Designing a nanobody against a Bacillaceae ferredoxin domain

The target is a (2Fe-2S) ferredoxin domain-containing protein from Bacillaceae: MKQLNHPFTKQLFLCNGKSCSRNGAEDVTKAIRDEIRQVNAEHDIHTTKTLCNGKCQEGPIVIVYPEGIWYGGMTEEGGRKLIERIIGKTEQ

The starting nanobody, numbered sequentially along the chain, is: QVQLVESGGGLVQPGGSLRLSCAASGSVSNIDTMGWYRQAPGEQRESVASMSSDGKTRYADSVKGRFTISRDNAKNTVALQMNSLKPEDTAVYYCHAILELGRGLYDYWGQGTQVTVSS

In silico complex, binder last:
């Protein structure tokens, strides 16, 4: 096995397991990915859809890496704002 | 704590208009985004419209051209002008606010106001 040397600047894990999807995770995922595209951040922010992560009852779950911050009950507007916040920090 | 109070819901005929209003109170200084969600029985709650503090707006495709969001940052209010209403717009409408506090994002919800579009 080989340790990789090039981690993403930011990576978001977007829960799309059964419970998260029942609570609108597909709309949250679309909103986040569309915002990343609109601000031309596809090369800086990687998104990964996941299945159940053990907190899906509090879904939609979004996890921000490398910080390890967990959001429950994520909304479309919350997801867009999260991207704007990430980009704002990068530009400063 | 932030409290959100909606008003302006009701019963209207197809093609009619309603204006929803939402007032935020409490610790309102950090509100960034205000907007509206709706939920019909048996459906997921869906985004309708939002406005950030800098005036940037977003609309769901199903309401573009019919609904207009407006915001008074000094009063911490948001309004939704709903024109050309359709039976499909029947739902409970919720006010939603996003706050940026320290290292985190937080949100608050109103109790909802019923909008019914029916003959």

All structures and effects on binding here are computed rather than measured, and they may be mistaken.

1. What does V28T+T33Y+G102Q do to the starting nanobody? Its V28 and T33, in CDR1, have no steady contact, while G102, in CDR3, hydrogen-bonds through its backbone to the target's R85. Predicted affinity rises, and this design becomes the parent sequence. Y33 packs against the target's K81 and E84 and hydrogen-bonds to E84, Q102 keeps the backbone bond, and T28 remains unengaged. Elsewhere, the binder's S50 gains a hydrogen bond to target E77, while its R58 loses a salt bridge to target E35. Tyrosine's longer reach plausibly helps, although the three mutations share the credit.

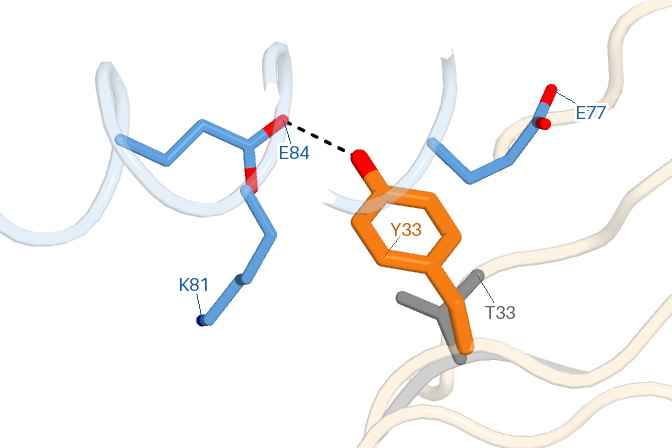
T33Y near target E77, K81 and E84, with the old side chain in gray, the new one in orange and target residues in blue. The close-ups each come from a single predicted structure, whose polar contacts are dashed; the text counts only contacts that most of the models share.

2. How does CDR3 take E100F+G104P? The binder's E100 packs against the target's K81 and R85 and forms salt bridges with both, while G104 only grazes target Y71 and R85. The pair is computed to be strongly unfavorable, and no reliable pose emerges. Phenylalanine cannot pair with positive charges, and proline restricts the backbone where glycine leaves it free, so either could be responsible.

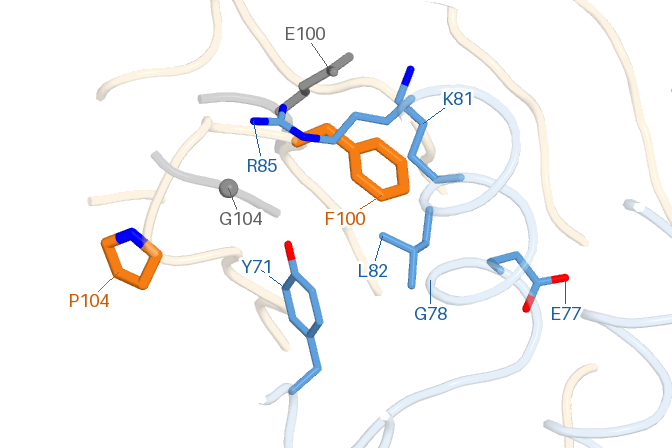
E100F+G104P placed on the parent's pose, with target Y71, K81, L82 and R85.

3. What follows from Y33S+Q102L+G104R? The binder's Y33 lies against the target's K81 and E84, Q102 has its backbone bond to target R85, and G104 makes only glancing contact. Predicted affinity falls. S33 hardly reaches the target, L102 has no steady contact, and the binder's E100 loses its salt bridge to K81. R104 does find the target's I69, but that apparently cannot repay the loss of the ring and the altered loop contacts.

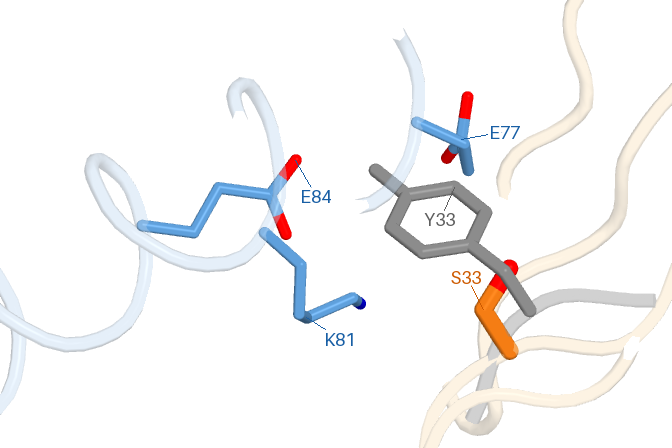
Y33S with target E77, K81 and E84.

4. Where does L101Q+G104H+L105R lead? The binder's L101 backbone hydrogen-bonds to target R85, G104 skims the surface, and L105 packs among the target's Y71, K81, L82 and R85, with a backbone bond to Y71. These mutations are predicted to destabilize the complex severely, leaving no dependable pose. One likely cause is that arginine at 105 brings positive charge between two basic side chains, where leucine offers a compact nonpolar surface.

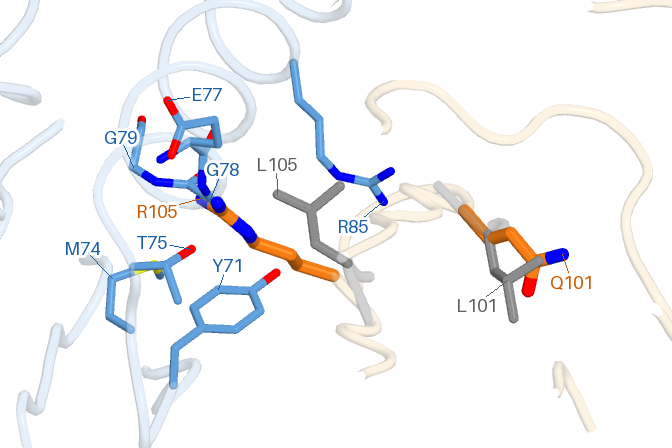
L101Q and L105R laid onto the parent's pose, with target Y71, G78 and R85.

5. What happens with Y33F+G104L? The binder's Y33 both packs on the target's helix and hydrogen-bonds to its E84, whereas G104 scarcely meets the target. Predicted affinity falls sharply, and the nanobody cannot be placed with confidence. Phenylalanine keeps the ring but lacks the hydroxyl, which may matter for holding E84. Leucine also changes the CDR3 loop, however, so this is no clean test of the hydroxyl.

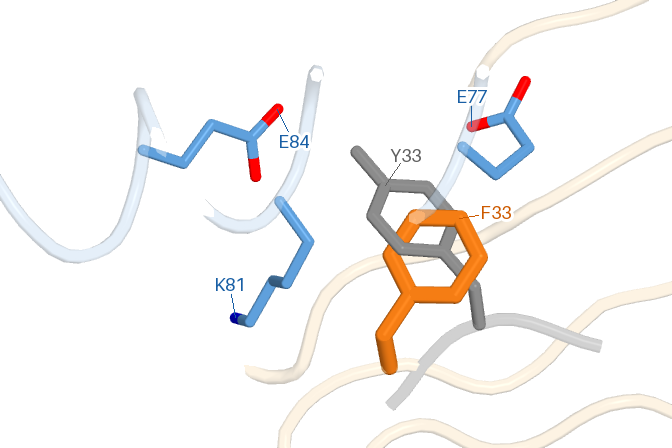
Y33F beside target E77, K81 and E84.

6. Does S29F alone make a difference? The binder's S29 sits in CDR1 with no lasting target contact. The mutation is computed to be unfavorable. F29 finds no partner either, so the contacts do not explain the result.

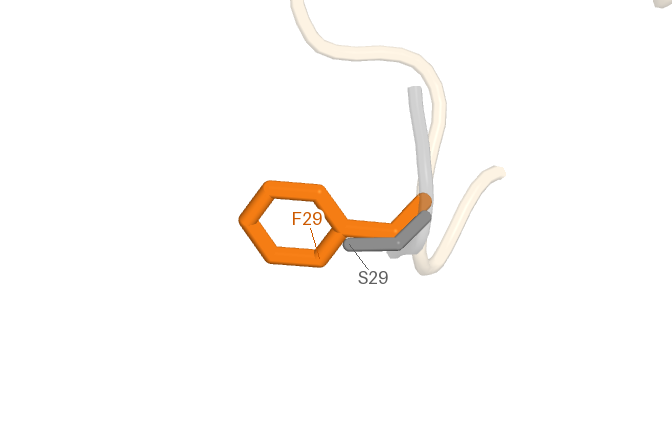
S29F, with no target residue close enough to be drawn.

7. What is the effect of S50R+R58Y+L101Y? In CDR2, S50 packs against and hydrogen-bonds to the target's E77, and R58 rests on the target's R80 despite their like charges. The binder's L101 bonds to target R85 through its backbone. The combination is predicted to destabilize the complex greatly, and no credible pose is found. Arginine might seem a natural partner for E77, but serine already reaches it, so a much longer side chain may simply crowd the site. The other mutations could also contribute.

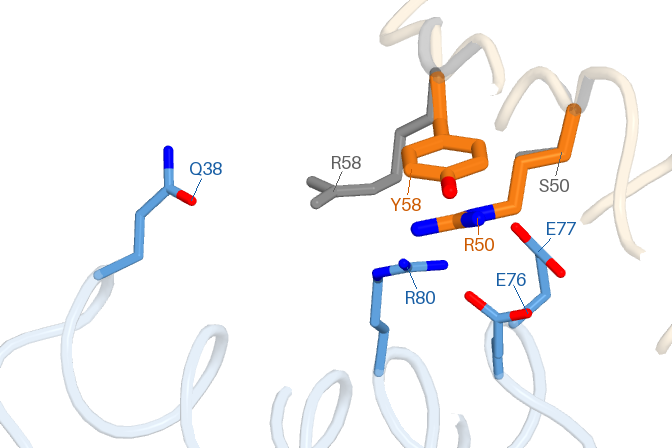
S50R and R58Y set on the parent's pose, near target E76, E77 and R80.

8. How does Y33D+R58Y fare? The binder's Y33 covers target K81 and bonds to E84, while its R58 lies close to the positive charge of target R80. Predicted affinity falls steeply, with no trustworthy pose. Aspartate gives up the ring and puts negative charge near the target's E77 and E84, which could outweigh any relief of repulsion at R80. Tyrosine at 58 may also fit poorly.

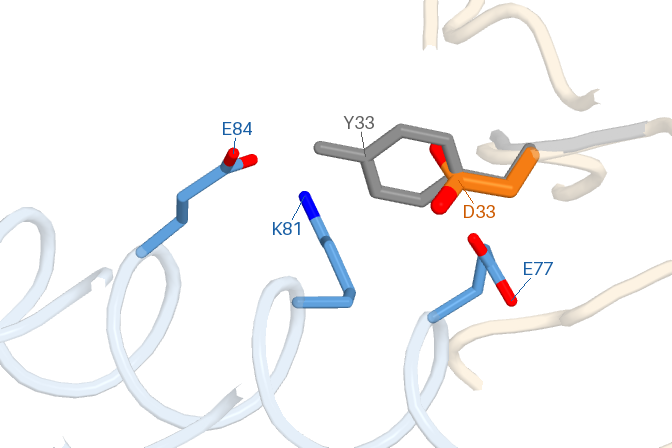
Y33D placed on the parent's pose, with target E77, K81 and E84.

9. What comes of L101Y+G104L? The binder's L101 contributes a backbone bond to target R85, and G104 brushes Y71 and R85. The design is computed to be unfavorable. L104 packs on the target's I69, but Y101 has no steady contact, and the binder loses both the Q102 bond to R85 and the E100 salt bridge to K81. Its R103 now bonds to R85 through the backbone, at the price of bringing like charges together. CDR3 seems to shift into a less suitable arrangement.

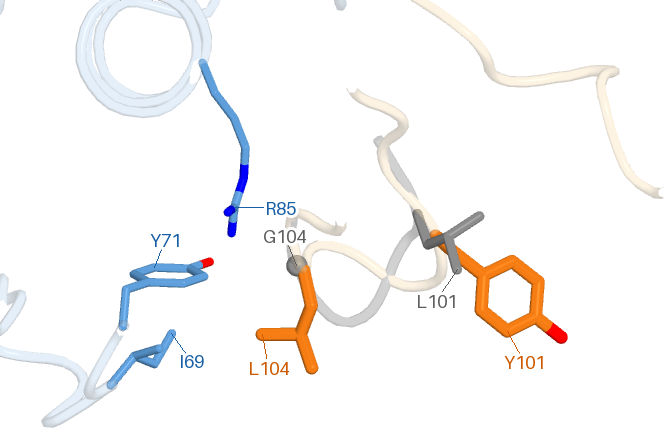
L101Y and G104L with target I69, Y71 and R85.

10. What does N30G change? The binder's N30 is a CDR1 residue without a steady target contact. The mutation is predicted to stabilize the complex, and it joins the parent sequence. G30 makes no steady contact itself, but the binder's Y37 now packs on target E77 and its I98 on target G78. Glycine permits backbone shapes that are difficult for other residues, so it may let CDR1 and its neighbors settle more closely.

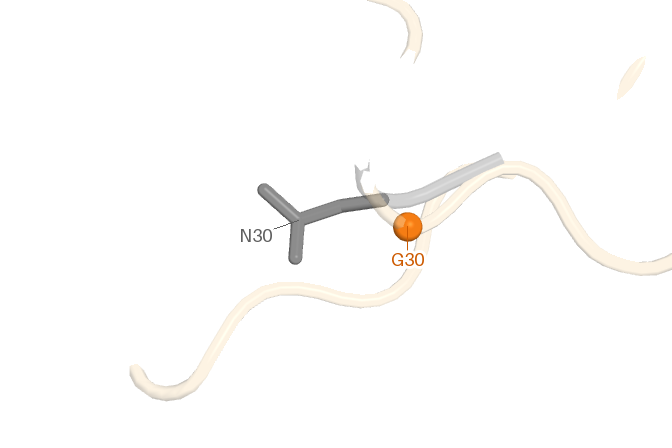
N30G, with no target residue near enough to appear.

11. How does the new parent sequence respond to Y33T+D107G? Its Y33 now spans the target's E77, R80, K81 and E84, still hydrogen-bonding to E84, while D107 in CDR3 lightly touches target G73 and T75. Predicted affinity falls. T33 reaches only E77, G107 has no steady contact, and the binder's I98 loses its packing on target G78 and K81. Threonine is probably too short to cover this helix face, though the part played by G107 is unresolved.

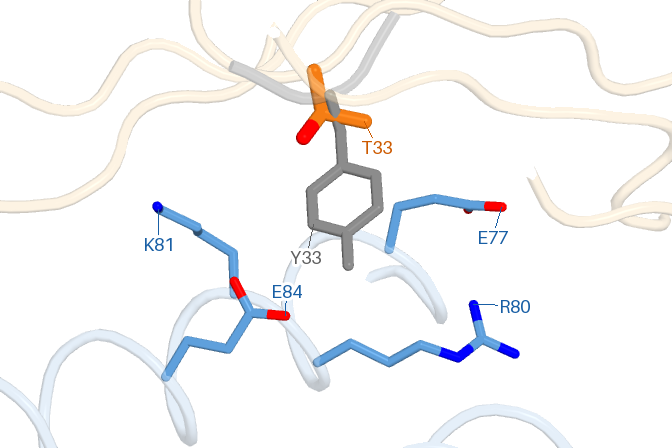
Y33T with target E77, R80, K81 and E84.

12. What does S29F do with glycine next door? The binder's S29 still has no regular target partner. The mutation is predicted to destabilize the complex, as it did in design 6. F29 remains unengaged, while the binder's Y33 and Y37 lose their packing on target E77 and its Q44 loses a bond to the backbone of target S21. The bulky ring may act indirectly, by disturbing CDR1.

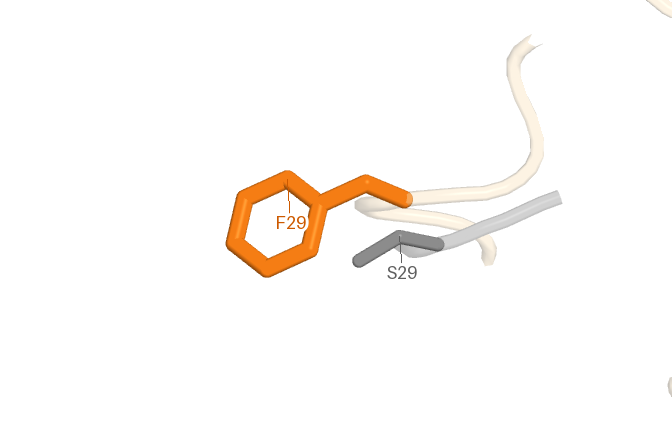
S29F, shown without target residues because none lies close enough.

13. What should we expect from D32S+L105W? The binder's D32 packs on and forms a salt bridge with target K81, although it also lies near the like-charged E84. Its L105 nestles among target Y71, K81, L82 and R85. The pair is computed to be highly unfavorable, and the pose becomes uncertain. Serine forfeits the charge pairing, and tryptophan may be too large for the space leucine fills.

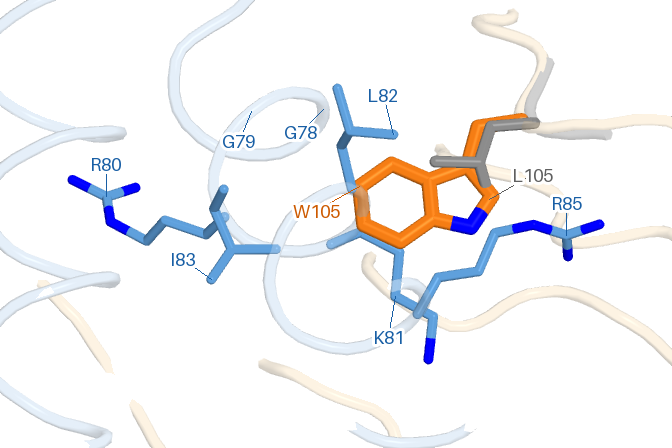
L105W laid onto the parent's pose, among target G78, K81, L82 and R85.

14. What results from Y33T+D54L+Q102G? The binder's Y33 stretches from target E77 to E84, D54 in CDR2 has no steady partner, and Q102 makes its backbone bond to target R85. Predicted affinity falls a long way. T33 just grazes E77, G102 just grazes R85, and L54 stays unengaged. The binder's framework residues Y37 and S47 also lose their hydrogen bonds to E77. Undoing two mutations from design 1 appears to loosen the wider interface, though L54 may share the blame.

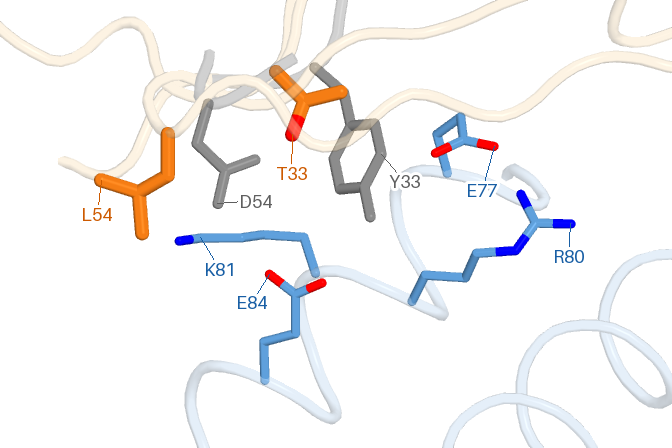
Y33T and D54L with target E77, R80, K81 and E84.

15. How does Y33I+G104I+L105Y turn out? The binder's Y33 and L105 both pack on the target's K81, and G104 sits at the fringe by target Y71 and R85. This design is predicted to destabilize the complex markedly and yields no convincing pose. Isoleucine cannot supply tyrosine's hydrogen bond to target E84, and the larger residues at 104 and 105 may crowd CDR3. Their separate effects cannot be told apart.

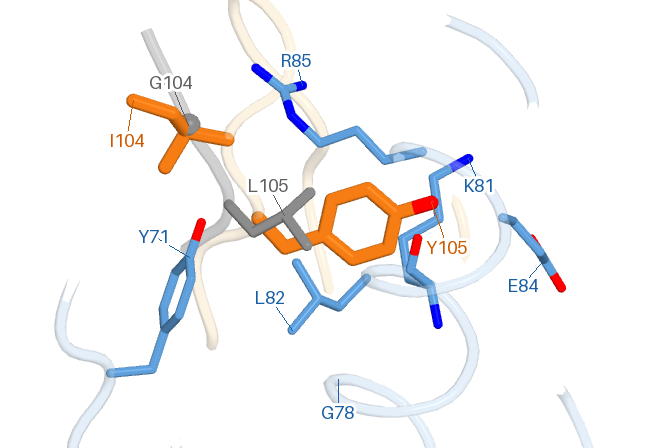
G104I and L105Y set on the parent's pose, with target Y71, K81, L82 and R85.

16. What about D32K+S50Y+L105Y? The binder's D32 pairs with target K81, S50 hydrogen-bonds to target E77, and L105 lies against target L82 and its neighbors. Predicted affinity falls drastically, again without a reliable pose. Lysine at 32 would face a like charge in K81, and each tyrosine needs more room than the residue it replaces. Any of these could account for the loss.

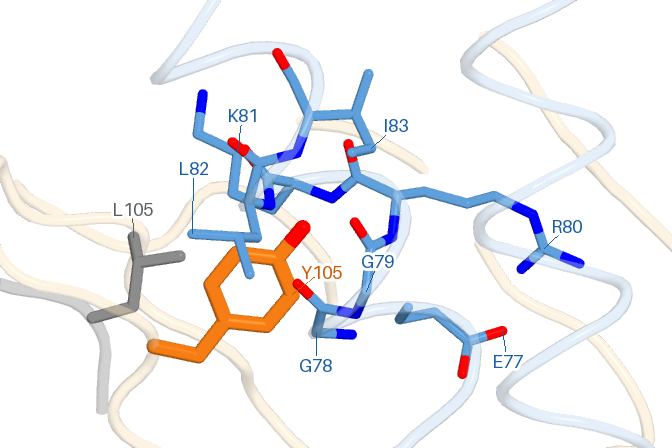
L105Y placed on the parent's pose, near target G78, K81 and L82.

17. What does D54V+D107A bring? The binder's D54 has no steady target contact, and D107 only skims the target's G73 and T75. The pair is computed to be favorable and is carried forward. Neither new residue makes steady contact, but the binder's H96 gains a hydrogen bond to target T75 and packs on E77, while S47 loses its bond to E77. Removing two acids may ease the approach to the target's glutamates. That remains tentative, since D107G and D54L each appear in unfavorable designs, both times alongside Y33T.

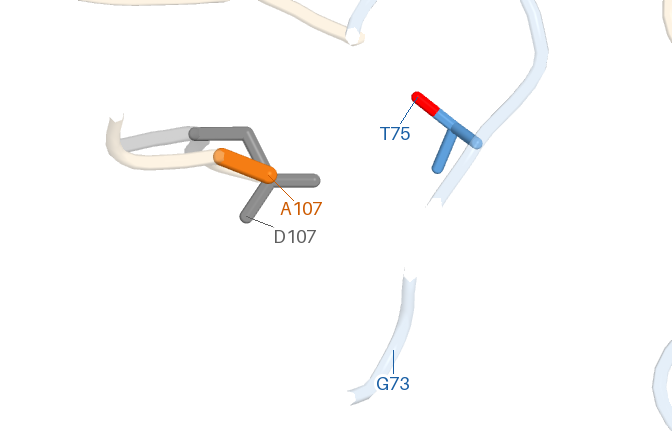
D107A with target G73 and T75.

Design 17 is the best overall, carrying V28T+N30G+T33Y+D54V+G102Q+D107A. Its predicted binding is far better than that of the starting nanobody, with moderate confidence in the modelled interface. Its sequence is: QVQLVESGGGLVQPGGSLRLSCAASGSTSGIDYMGWYRQAPGEQRESVASMSSVGKTRYADSVKGRFTISRDNAKNTVALQMNSLKPEDTAVYYCHAILELQRGLYAYWGQGTQVTVSS

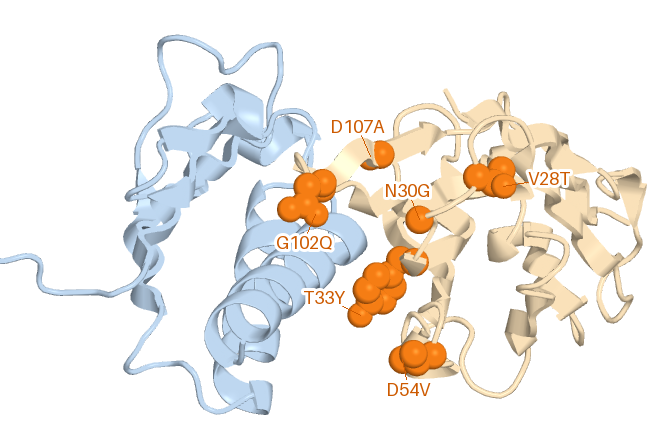
The whole final complex, with the target in pale blue, the binder in pale orange and side chains that differ from the start as orange spheres.

So what does this target want from a binder? The predictions favor covering its helix from E77 to R85 with both packing and complementary charge. Tyrosine at binder position 33 lies along that helix and bonds to E84, and every design that replaces it scores worse. Acids at binder positions 32 and 100 pair with target K81, the latter also with R85, while the binder's K56 pairs with target E35 and E84. Leucine at 105 suits the patch formed by the target's Y71, K81, L82 and R85, and the backbone at binder positions 101 and 102 holds R85.

Around target E77, the predictions favor a small polar S50 and the hydrogen bond from the binder's Y37, supported by I98. The binder's H96 and W109 cover target T75. Away from direct contact, they favor glycine at binder position 30 and, taken together, small nonpolar residues at 54 and 107.

They argue against phenylalanine at binder position 29, bulk at 50, aromatic or positive residues at 105, replacing G104, and losing the acids that face K81 and R85. Only the first of these is tested alone, so the others rest on mutations made in combination.